# Side-chain substitutions in a minibinder against a TOBE domain protein

This site on a TOBE domain-containing protein from Echinicola poses a mixed chemical problem. Leucines and isoleucines on its strands lie among acidic, basic and polar groups, so a binder must cover nonpolar surface while accommodating nearby charges and backbone hydrogen-bonding partners. All structures and outcomes given here are computed predictions, plausible but untested by experiment.

Target sequence: MNQVEGQISGIQSSDHMSLVFLDLGNGIEFQSILLDTQESAHYLQKGNRVNILFKETELVLSKEKEINISLENQILASITEIKKGEILTRIRLKTVIGDLVALISTTSSNNMSLKVKEPILAMVKFNEVILSPL

Starting binder, 63 residues: DLEELFEEYVKQYGFKDPSSYHRYAKENGLSEEEREEFAQMAIEYYKKEDELIDKFLDEDDEQ

Predicted complex (target, then binder):
């Protein structure tokens, strides 16, 4: 489980749903979608700090430093470690907001020819980003 | 009981849909406080799952 801390910078609500904008610092903004509003979850307020979590299996990697794709949460990283198993490969990433881990298929890792110290774009879809009050 | 509800959630969605716990809690009528507790249970469960996967990868690498 990847975990970082950020500040709620904006909330857009419709019916029972909210799109939450998160300032992670260093010019990085993430988005998360929740089945809550400021009325149904009182921690959802602009300015509040929250834990931001997403599964290692949900982190998507691209060698393209910029890509037009519907993965809303993007951060540039460098590969610090590659641990290859038979089926799964664990990739450790260094970013300006801290260390992240991606868990991808070994087939994908081989096909992408991933190397330590290589720059890579890390992405996660807004529905896979979990918020937790501090 | 909230722990029983979480065990049922994990059986249905566990590894396949780890982000669904919020929807599951809402559908079962949990209060804001209960949903926060359910979320902490989910976070803890998925952290343990990641540790097991990491141990598996470490054992493969040693061979």
């Amino acid at each position: 489980m990847n975990q970082v801390e950020g500040q709620i910078s904006g909330i857009q609500s419709s019916d029972h749903m909210s799109l939450v904008f998160l300032d992670l610092g260093n010019g990085i903004e993430f988005q998360s979608i929740l089945l809550d509003t400021q009325e149904s979850a009182h921690y959802l307020q602009k300015g509040n700090r929250v834990n931001i979590l997403f599964k290692e299996t949900e982190l998507v990697l691209s060698k393209e430093k910029e890509i037009n794709i519907s993965l809303e949460n993007q951060i540039l990283a460098s590969i610090t470690e590659i641990k290859k198993g038979e089926i799964l490969t664990r990739i450790r990433l260094k970013t300006v907001i801290g260390d992240l881990v991606a868990l991808i298929s070994t087939t994908s890792s081989n096909n992408m020819s991933l190397k330590v110290k290589e720059p890579i774009l890390a992405m996660v879809k807004f529905n896979e980003v979990i918020l937790s009050p501090l | 009981d909230l722990e029983e509800l979480f065990e049922e959630y994990v059986k249905q969605y566990g590894f396949k849909d780890p982000s669904s716990y919020h929807r599951y809690a809402k559908e079962n009528g949990l209060s804001e406080e209960e949903r926060e507790e359910f979320a902490q249970m989910a976070i803890e469960y998925y952290k343990k799952e990641d540790e097991l996967i990491d141990k598996f990868l470490d054992e493969d690498d040693e061979q």

The starting binder meets the target mainly through its second and third helices. Each candidate carries one or more substitutions made on the incumbent, the best design up to that point, and is compared with it.

## 1. I43L/D58H

This pair is predicted to weaken binding, and the starting design remains the incumbent. In that design, Ile43 of helix 3 rests against target Leu53, while Asp58 forms salt bridges with target Lys83 and Arg90. The candidate cannot be placed reliably on the target, so its contacts are unknown. A mostly neutral histidine would be a poorer partner for those basic residues, and leucine branches differently from isoleucine, but the effects cannot be separated.

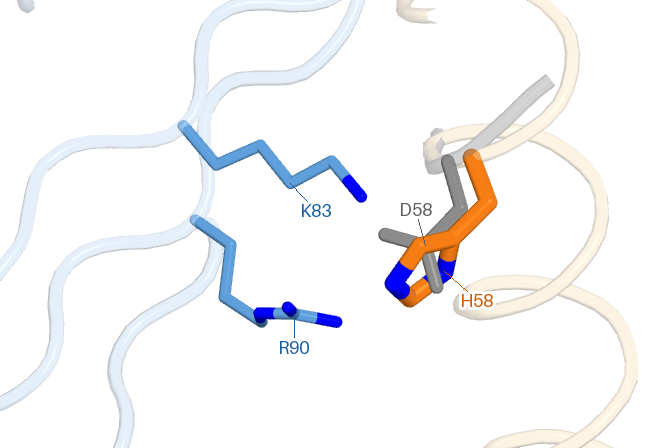
D58H beside target Lys83 and Arg90, with the old side chain in gray, the new one in orange and target residues in blue. In every panel, a dashed line is a polar contact in that particular model; the text counts only contacts that most of the models share.

## 2. S19M/L57V

Predicted binding strengthens, and both substitutions are carried forward. Ser19 in helix 2 hydrogen-bonds to target Glu128, whereas Met19 lies against target Ile33 and Leu35. Binder Pro18 shifts from target Lys55 to Glu128 and Ile130, and binder Tyr46 also reaches that isoleucine. In helix 3, Val57 keeps the contact that leucine makes with target Leu88. Methionine's flexible nonpolar chain on an aliphatic patch is a plausible source of the gain, although the valine may contribute.

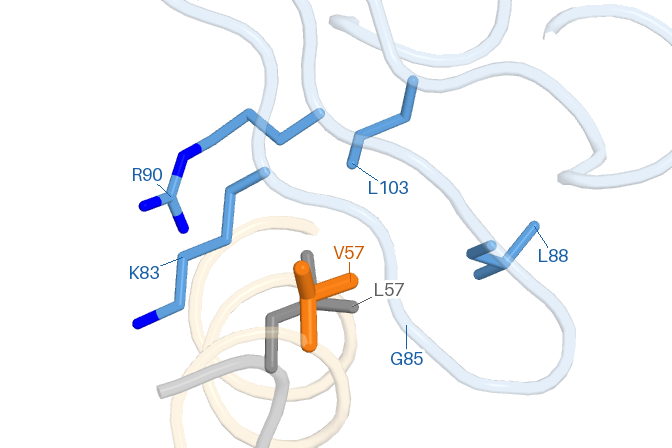
L57V among target Lys83, Gly85, Leu88, Arg90 and Leu103.

## 3. A39N

A39N is predicted to strengthen binding and joins the incumbent. Ala39 in helix 3 has no persistent target contact, but Asn39 hydrogen-bonds to the backbone of target Leu131, a strand residue. Binder Glu36 also gains contact with target Pro133, while binder Asp50 loses a hydrogen bond to the target Glu56 backbone. The short amide appears to reach a main-chain partner unavailable to a methyl group.

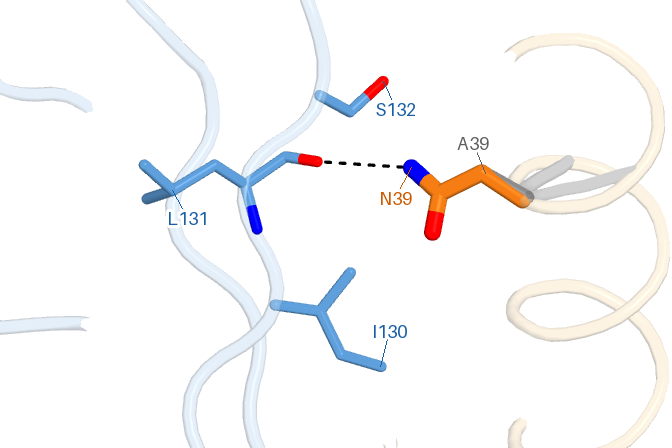
A39N alongside target Ile130, Leu131 and Ser132.

## 4. E32L/Q63R

Together these substitutions are predicted to weaken binding greatly, and neither is kept. In the incumbent, Glu32 of helix 3 sits against the target loop of Ser40, Ala41 and His42, hydrogen-bonding to the histidine's side chain and backbone. The binder's terminal Gln63 has no lasting contact. No dependable bound structure emerges for the candidate. Leucine cannot make the glutamate's hydrogen bonds, which makes E32L the likelier cause without excluding Q63R.

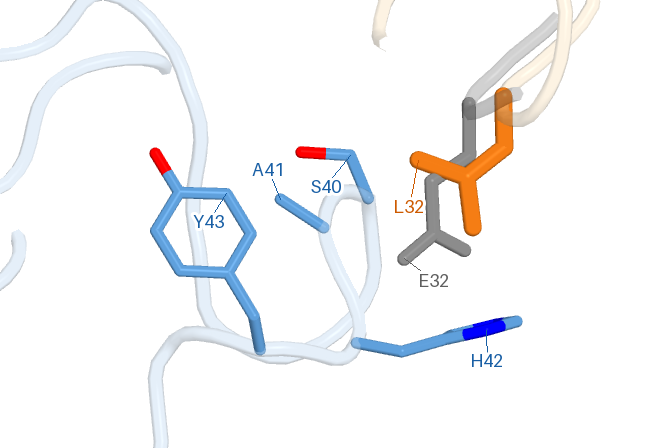
E32L at target Ser40, Ala41, His42 and Tyr43.

## 5. H22Q

With glutamine at position 22, modelled binding is stronger, and this candidate becomes the incumbent. Just before the substitution, His22 in helix 2 only leans on target Leu35. Gln22 touches target Leu34 as well and hydrogen-bonds to the Leu35 backbone. Its flexible stem and amide tip probably suit a spot where aliphatic side chains flank accessible main chain.

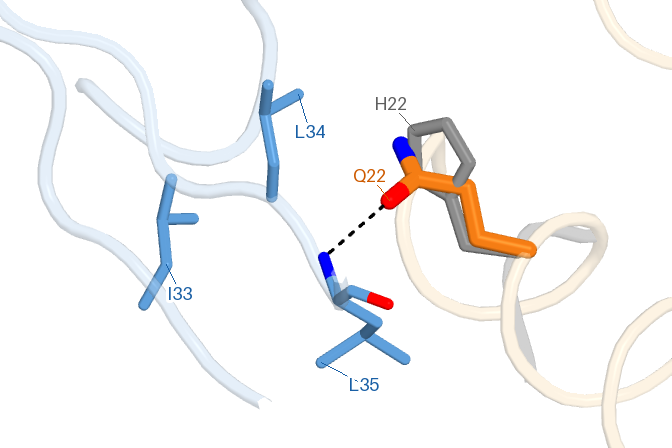
H22Q next to target Ile33, Leu34 and Leu35.

## 6. E49N

Predicted binding is essentially unchanged, so Glu49 stays. The shorter, neutral asparagine gives up this helix 3 position's salt bridge with target Lys55 and finds no other steady partner. Elsewhere, binder Asp61 gains a salt bridge with target Lys83. Either the exchange balances out or the original ion pair contributes little.

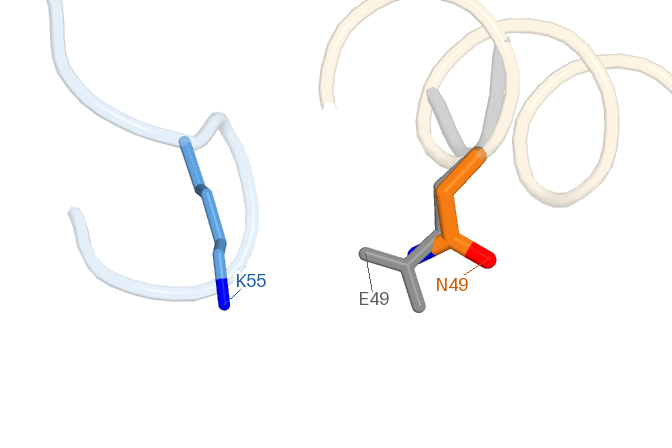
E49N with target Lys55.

## 7. P18N/R35Q

A large weakening of binding is predicted, and the pair is discarded. Asn18 in helix 2 retains proline's contacts with target Glu128 and Ile130 and adds a hydrogen bond to the glutamate's backbone. In helix 3, Arg35 forms a salt bridge with target Asp36 and a hydrogen bond to the target Ser40 backbone, whereas Gln35 merely grazes the aspartate. Losing the positive charge is a reasonable explanation, though removing a rigid proline from helix 2 may also be costly.

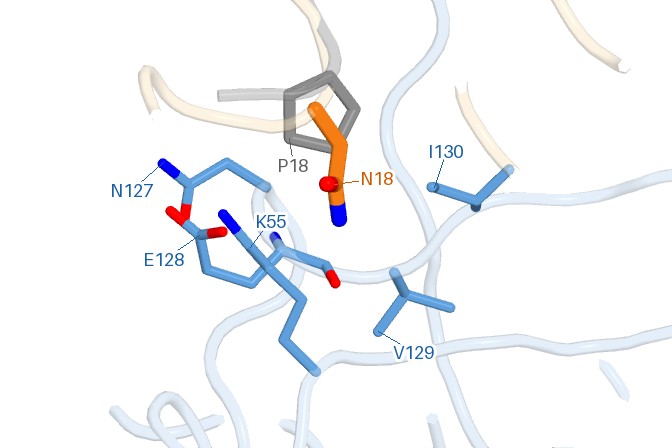
P18N near target Lys55, Asn127, Glu128, Val129 and Ile130.

## 8. D50Y

D50Y leaves predicted binding about level and is not adopted. Asp50 in helix 3 hydrogen-bonds to the backbone of target Met1 but lies against the like-charged target Glu56. Tyr50 keeps the contact with that glutamate, shedding both the repulsion and the hydrogen bond. Binder Asp54 also escapes the glutamate and settles against target Arg90, and binder Glu36 gains a hydrogen bond to target Ser132. The gains and losses may roughly cancel.

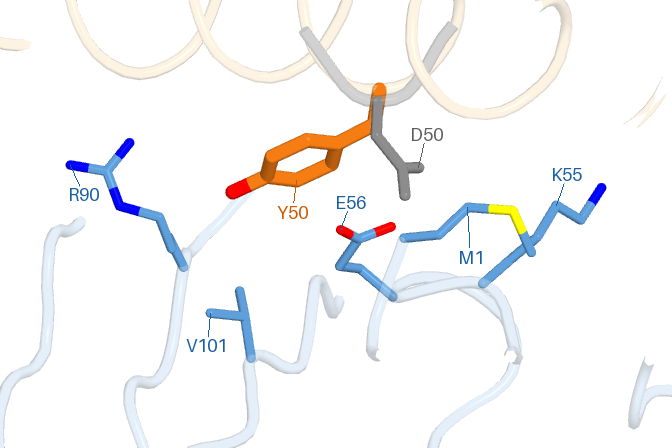
D50Y among target Met1, Lys55, Glu56, Arg90 and Val101.

## 9. D54H

Histidine here is predicted to strengthen binding, giving a new incumbent. Asp54 in helix 3 pairs with target Arg90 at the price of approaching target Glu56. His54 instead hydrogen-bonds to that glutamate and lays its ring against target Arg90 and Leu103. Between opposite charges, a polar ring that both bonds and packs seems to be worth more than the salt bridge it replaces.

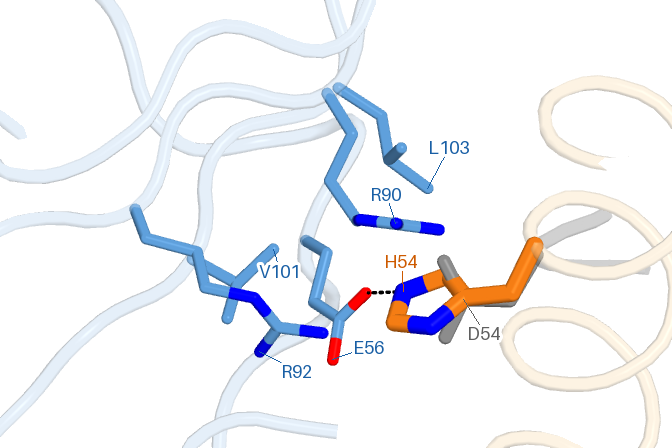
D54H surrounded by target Glu56, Arg90, Arg92, Val101 and Leu103.

## 10. R23K

No appreciable change in binding is predicted, and Arg23 is retained. Arginine and lysine alike only brush target Leu35 from helix 2. A substitution that conserves charge at the rim of the interface presumably alters little that the target encounters.

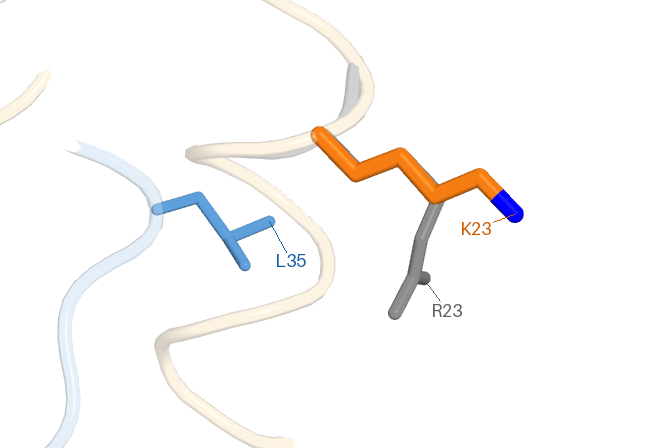
R23K near target Leu35.

## 11. E32P/E49Q

The candidate is predicted to bind more weakly, so the incumbent stands. Pro32 makes only glancing contact with target Ser40, forfeiting glutamate's fit along the loop and its hydrogen bonds to target His42. Gln49 loses the salt bridge with target Lys55. Because E49N removes that same bridge without a net penalty, suspicion falls mainly on position 32, although E49Q is not examined alone.

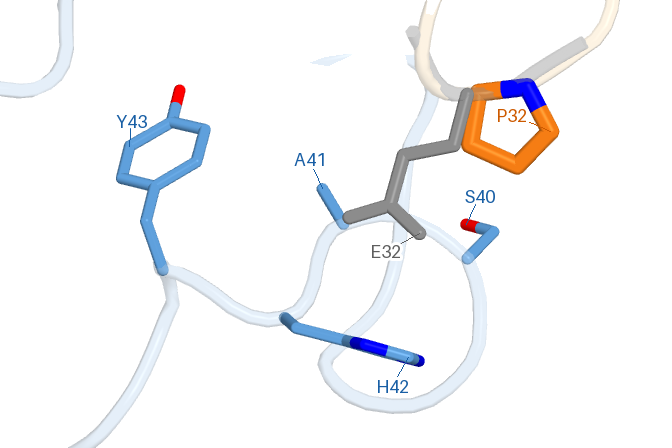
E32P facing target Ser40, Ala41, His42 and Tyr43.

## 12. R35K/E36L/I53L

These helix 3 substitutions are predicted to strengthen binding, and all three pass into the incumbent. Lys35 preserves the salt bridge with target Asp36 but not arginine's hydrogen bond to the target Ser40 backbone. Leu36 keeps glutamate's contact with target Pro133 and adds target Tyr43. Leu53 spans target Leu88 and Leu103, where isoleucine meets only the latter.

Binder His54 also packs against target Glu56, while binder Lys26 loses its packing and backbone hydrogen bond at target Leu35. Broader nonpolar coverage may account for the gain, but no single substitution can be credited. Comparison with candidate 7 suggests that charge matters more at position 35 than the backbone bond does.

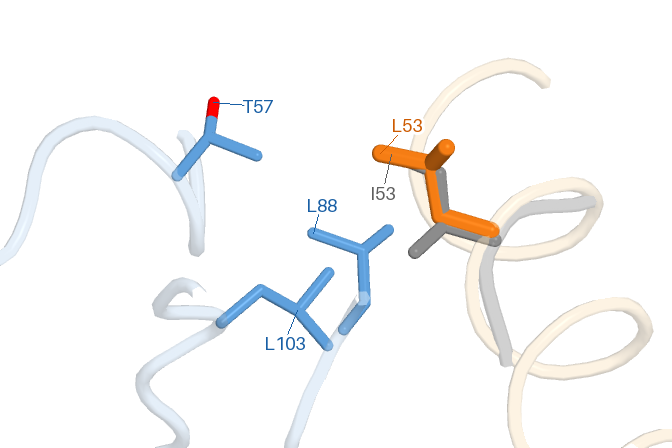
I53L beside target Thr57, Leu88 and Leu103.

## 13. E32R

Reversing this charge weakens predicted binding, and Glu32 remains. Arg32 still touches target Ser40 and His42, hydrogen-bonds to the histidine side chain and reaches the target Glu39 backbone. However, it loses target Ala41 and the bond to the His42 backbone, and binder Asp17 loses a hydrogen bond to target Asn127. The loop probably favors a carboxylate that can accept a backbone hydrogen bond, which the side chains of arginine, leucine and proline cannot do.

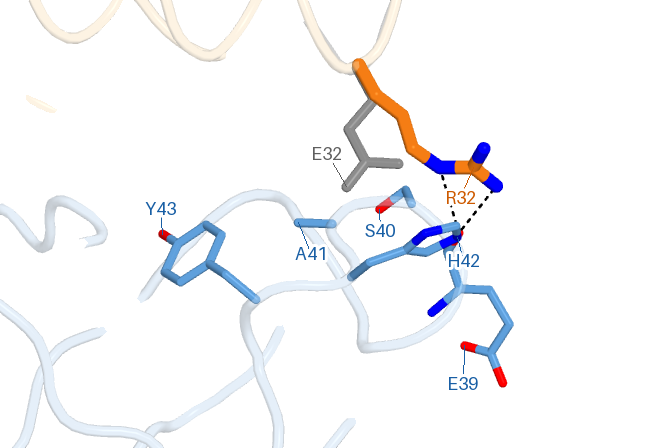
E32R along target Glu39, Ser40, Ala41, His42 and Tyr43.

## 14. Y21L

Y21L is predicted to weaken binding and is set aside. Tyr21 in helix 2 only skims target Ile130 in the incumbent, and Leu21 has no stable target contact. The salt bridge from binder Glu49 to target Lys55 also disappears, a loss tolerated in candidate 6. These contacts do not readily explain the result; the aromatic ring may help support the binder's own fold.

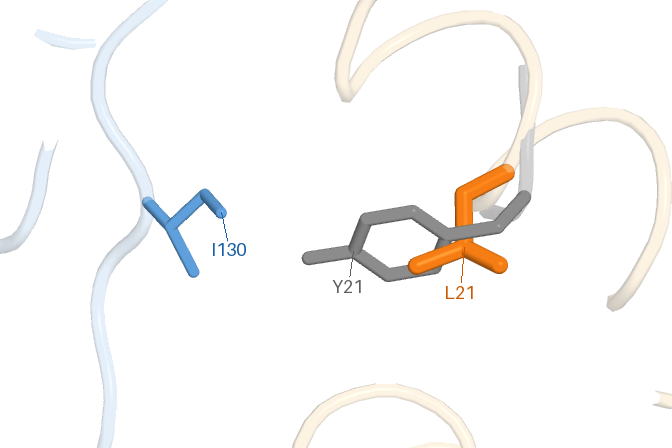
Y21L with target Ile130.

## 15. N39D

Weaker binding is predicted with aspartate, so Asn39 is kept. The hydrogen bond to the target Leu131 backbone vanishes, and binder Gln22 loses contact with target Leu34. Aspartate is close to asparagine in size but is charged and lacks the amide NH₂. Since alanine also fails to engage the strand, the position likely calls for a hydrogen-bond donor.

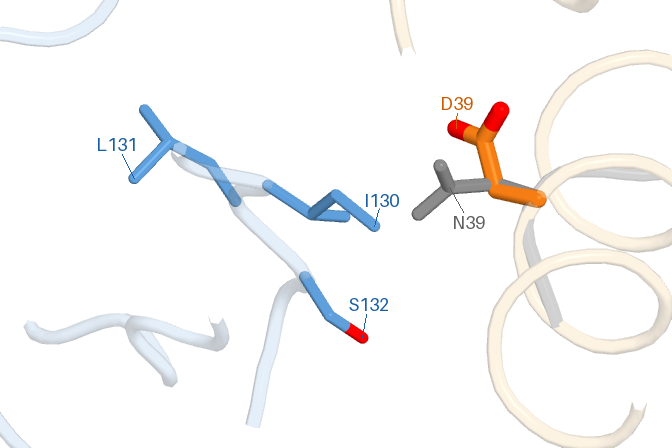
N39D opposite target Ile130, Leu131 and Ser132.

## 16. Y9F/F15M

The pair is predicted to strengthen binding and is carried forward. Neither position 9, in the binder's first helix, nor position 15, in the following loop, contacts the target steadily before or after. Binder Asp17 loses both its hydrogen bond to target Asn127 and its unfavorable proximity to target Glu128. An indirect effect through the binder's internal packing is possible, but the contacts do not establish a cause.

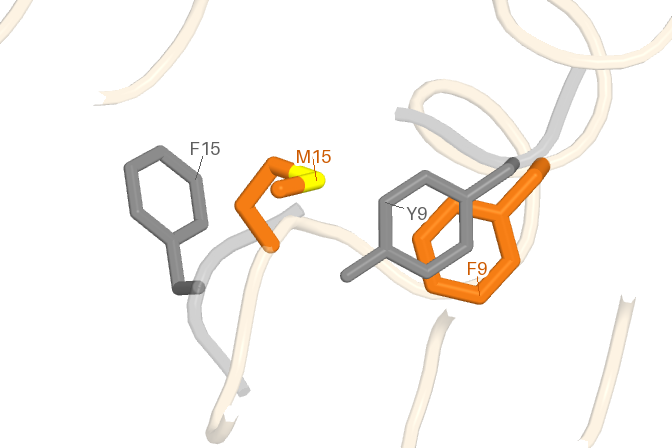
Y9F/F15M, with no target residue near enough to be drawn.

## The resulting design and the preferences of the site

Candidate 16 is the best design overall and is predicted to bind far more strongly than the starting design, with a confidently modelled interface. It carries Y9F/F15M/S19M/H22Q/R35K/E36L/A39N/I53L/D54H/L57V.

Final sequence: DLEELFEEFVKQYGMKDPMSYQRYAKENGLSEEEKLEFNQMAIEYYKKEDELLHKFVDEDDEQ

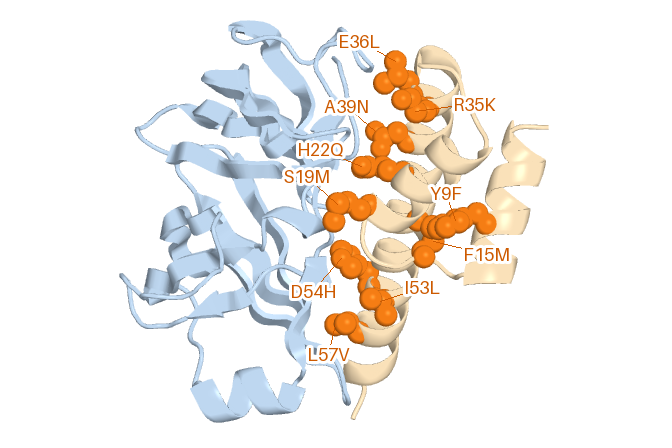
The whole final complex, with the target in pale blue, the binder in pale orange and side chains that differ from the start as orange spheres.

The predictions favor a binder that covers the target's nonpolar patches with nonpolar side chains. From helix 2, Met19 meets target Ile33 and Leu35, and Pro18 meets target Ile130. From helix 3, Leu36 meets target Tyr43 and Pro133, Ile43 and Tyr46 converge on target Ile130, and Leu53 and Val57 cover target Leu88. Support for these choices comes from combined substitutions or from contacts alone.

The clearest preferences are polar. They are glutamate at binder position 32 for the target His42 loop, neutral amides at 22 and 39 for the backbone of target Leu35 and Leu131, and histidine at 54 between target Glu56 and Arg90. Less directly, the predictions favor a positive charge at 35 opposite target Asp36 and an acid at 58 opposite target Arg90.

Binder positions 23, 49 and 50 tolerate the single substitutions examined, while residues with little or no target contact, such as Tyr21 and the Phe9 and Met15 pair, can still matter. The changes to avoid, by these predictions, are replacing Glu32, removing the donor at 39, exchanging Tyr21 for leucine and, probably, neutralizing position 35 or 58.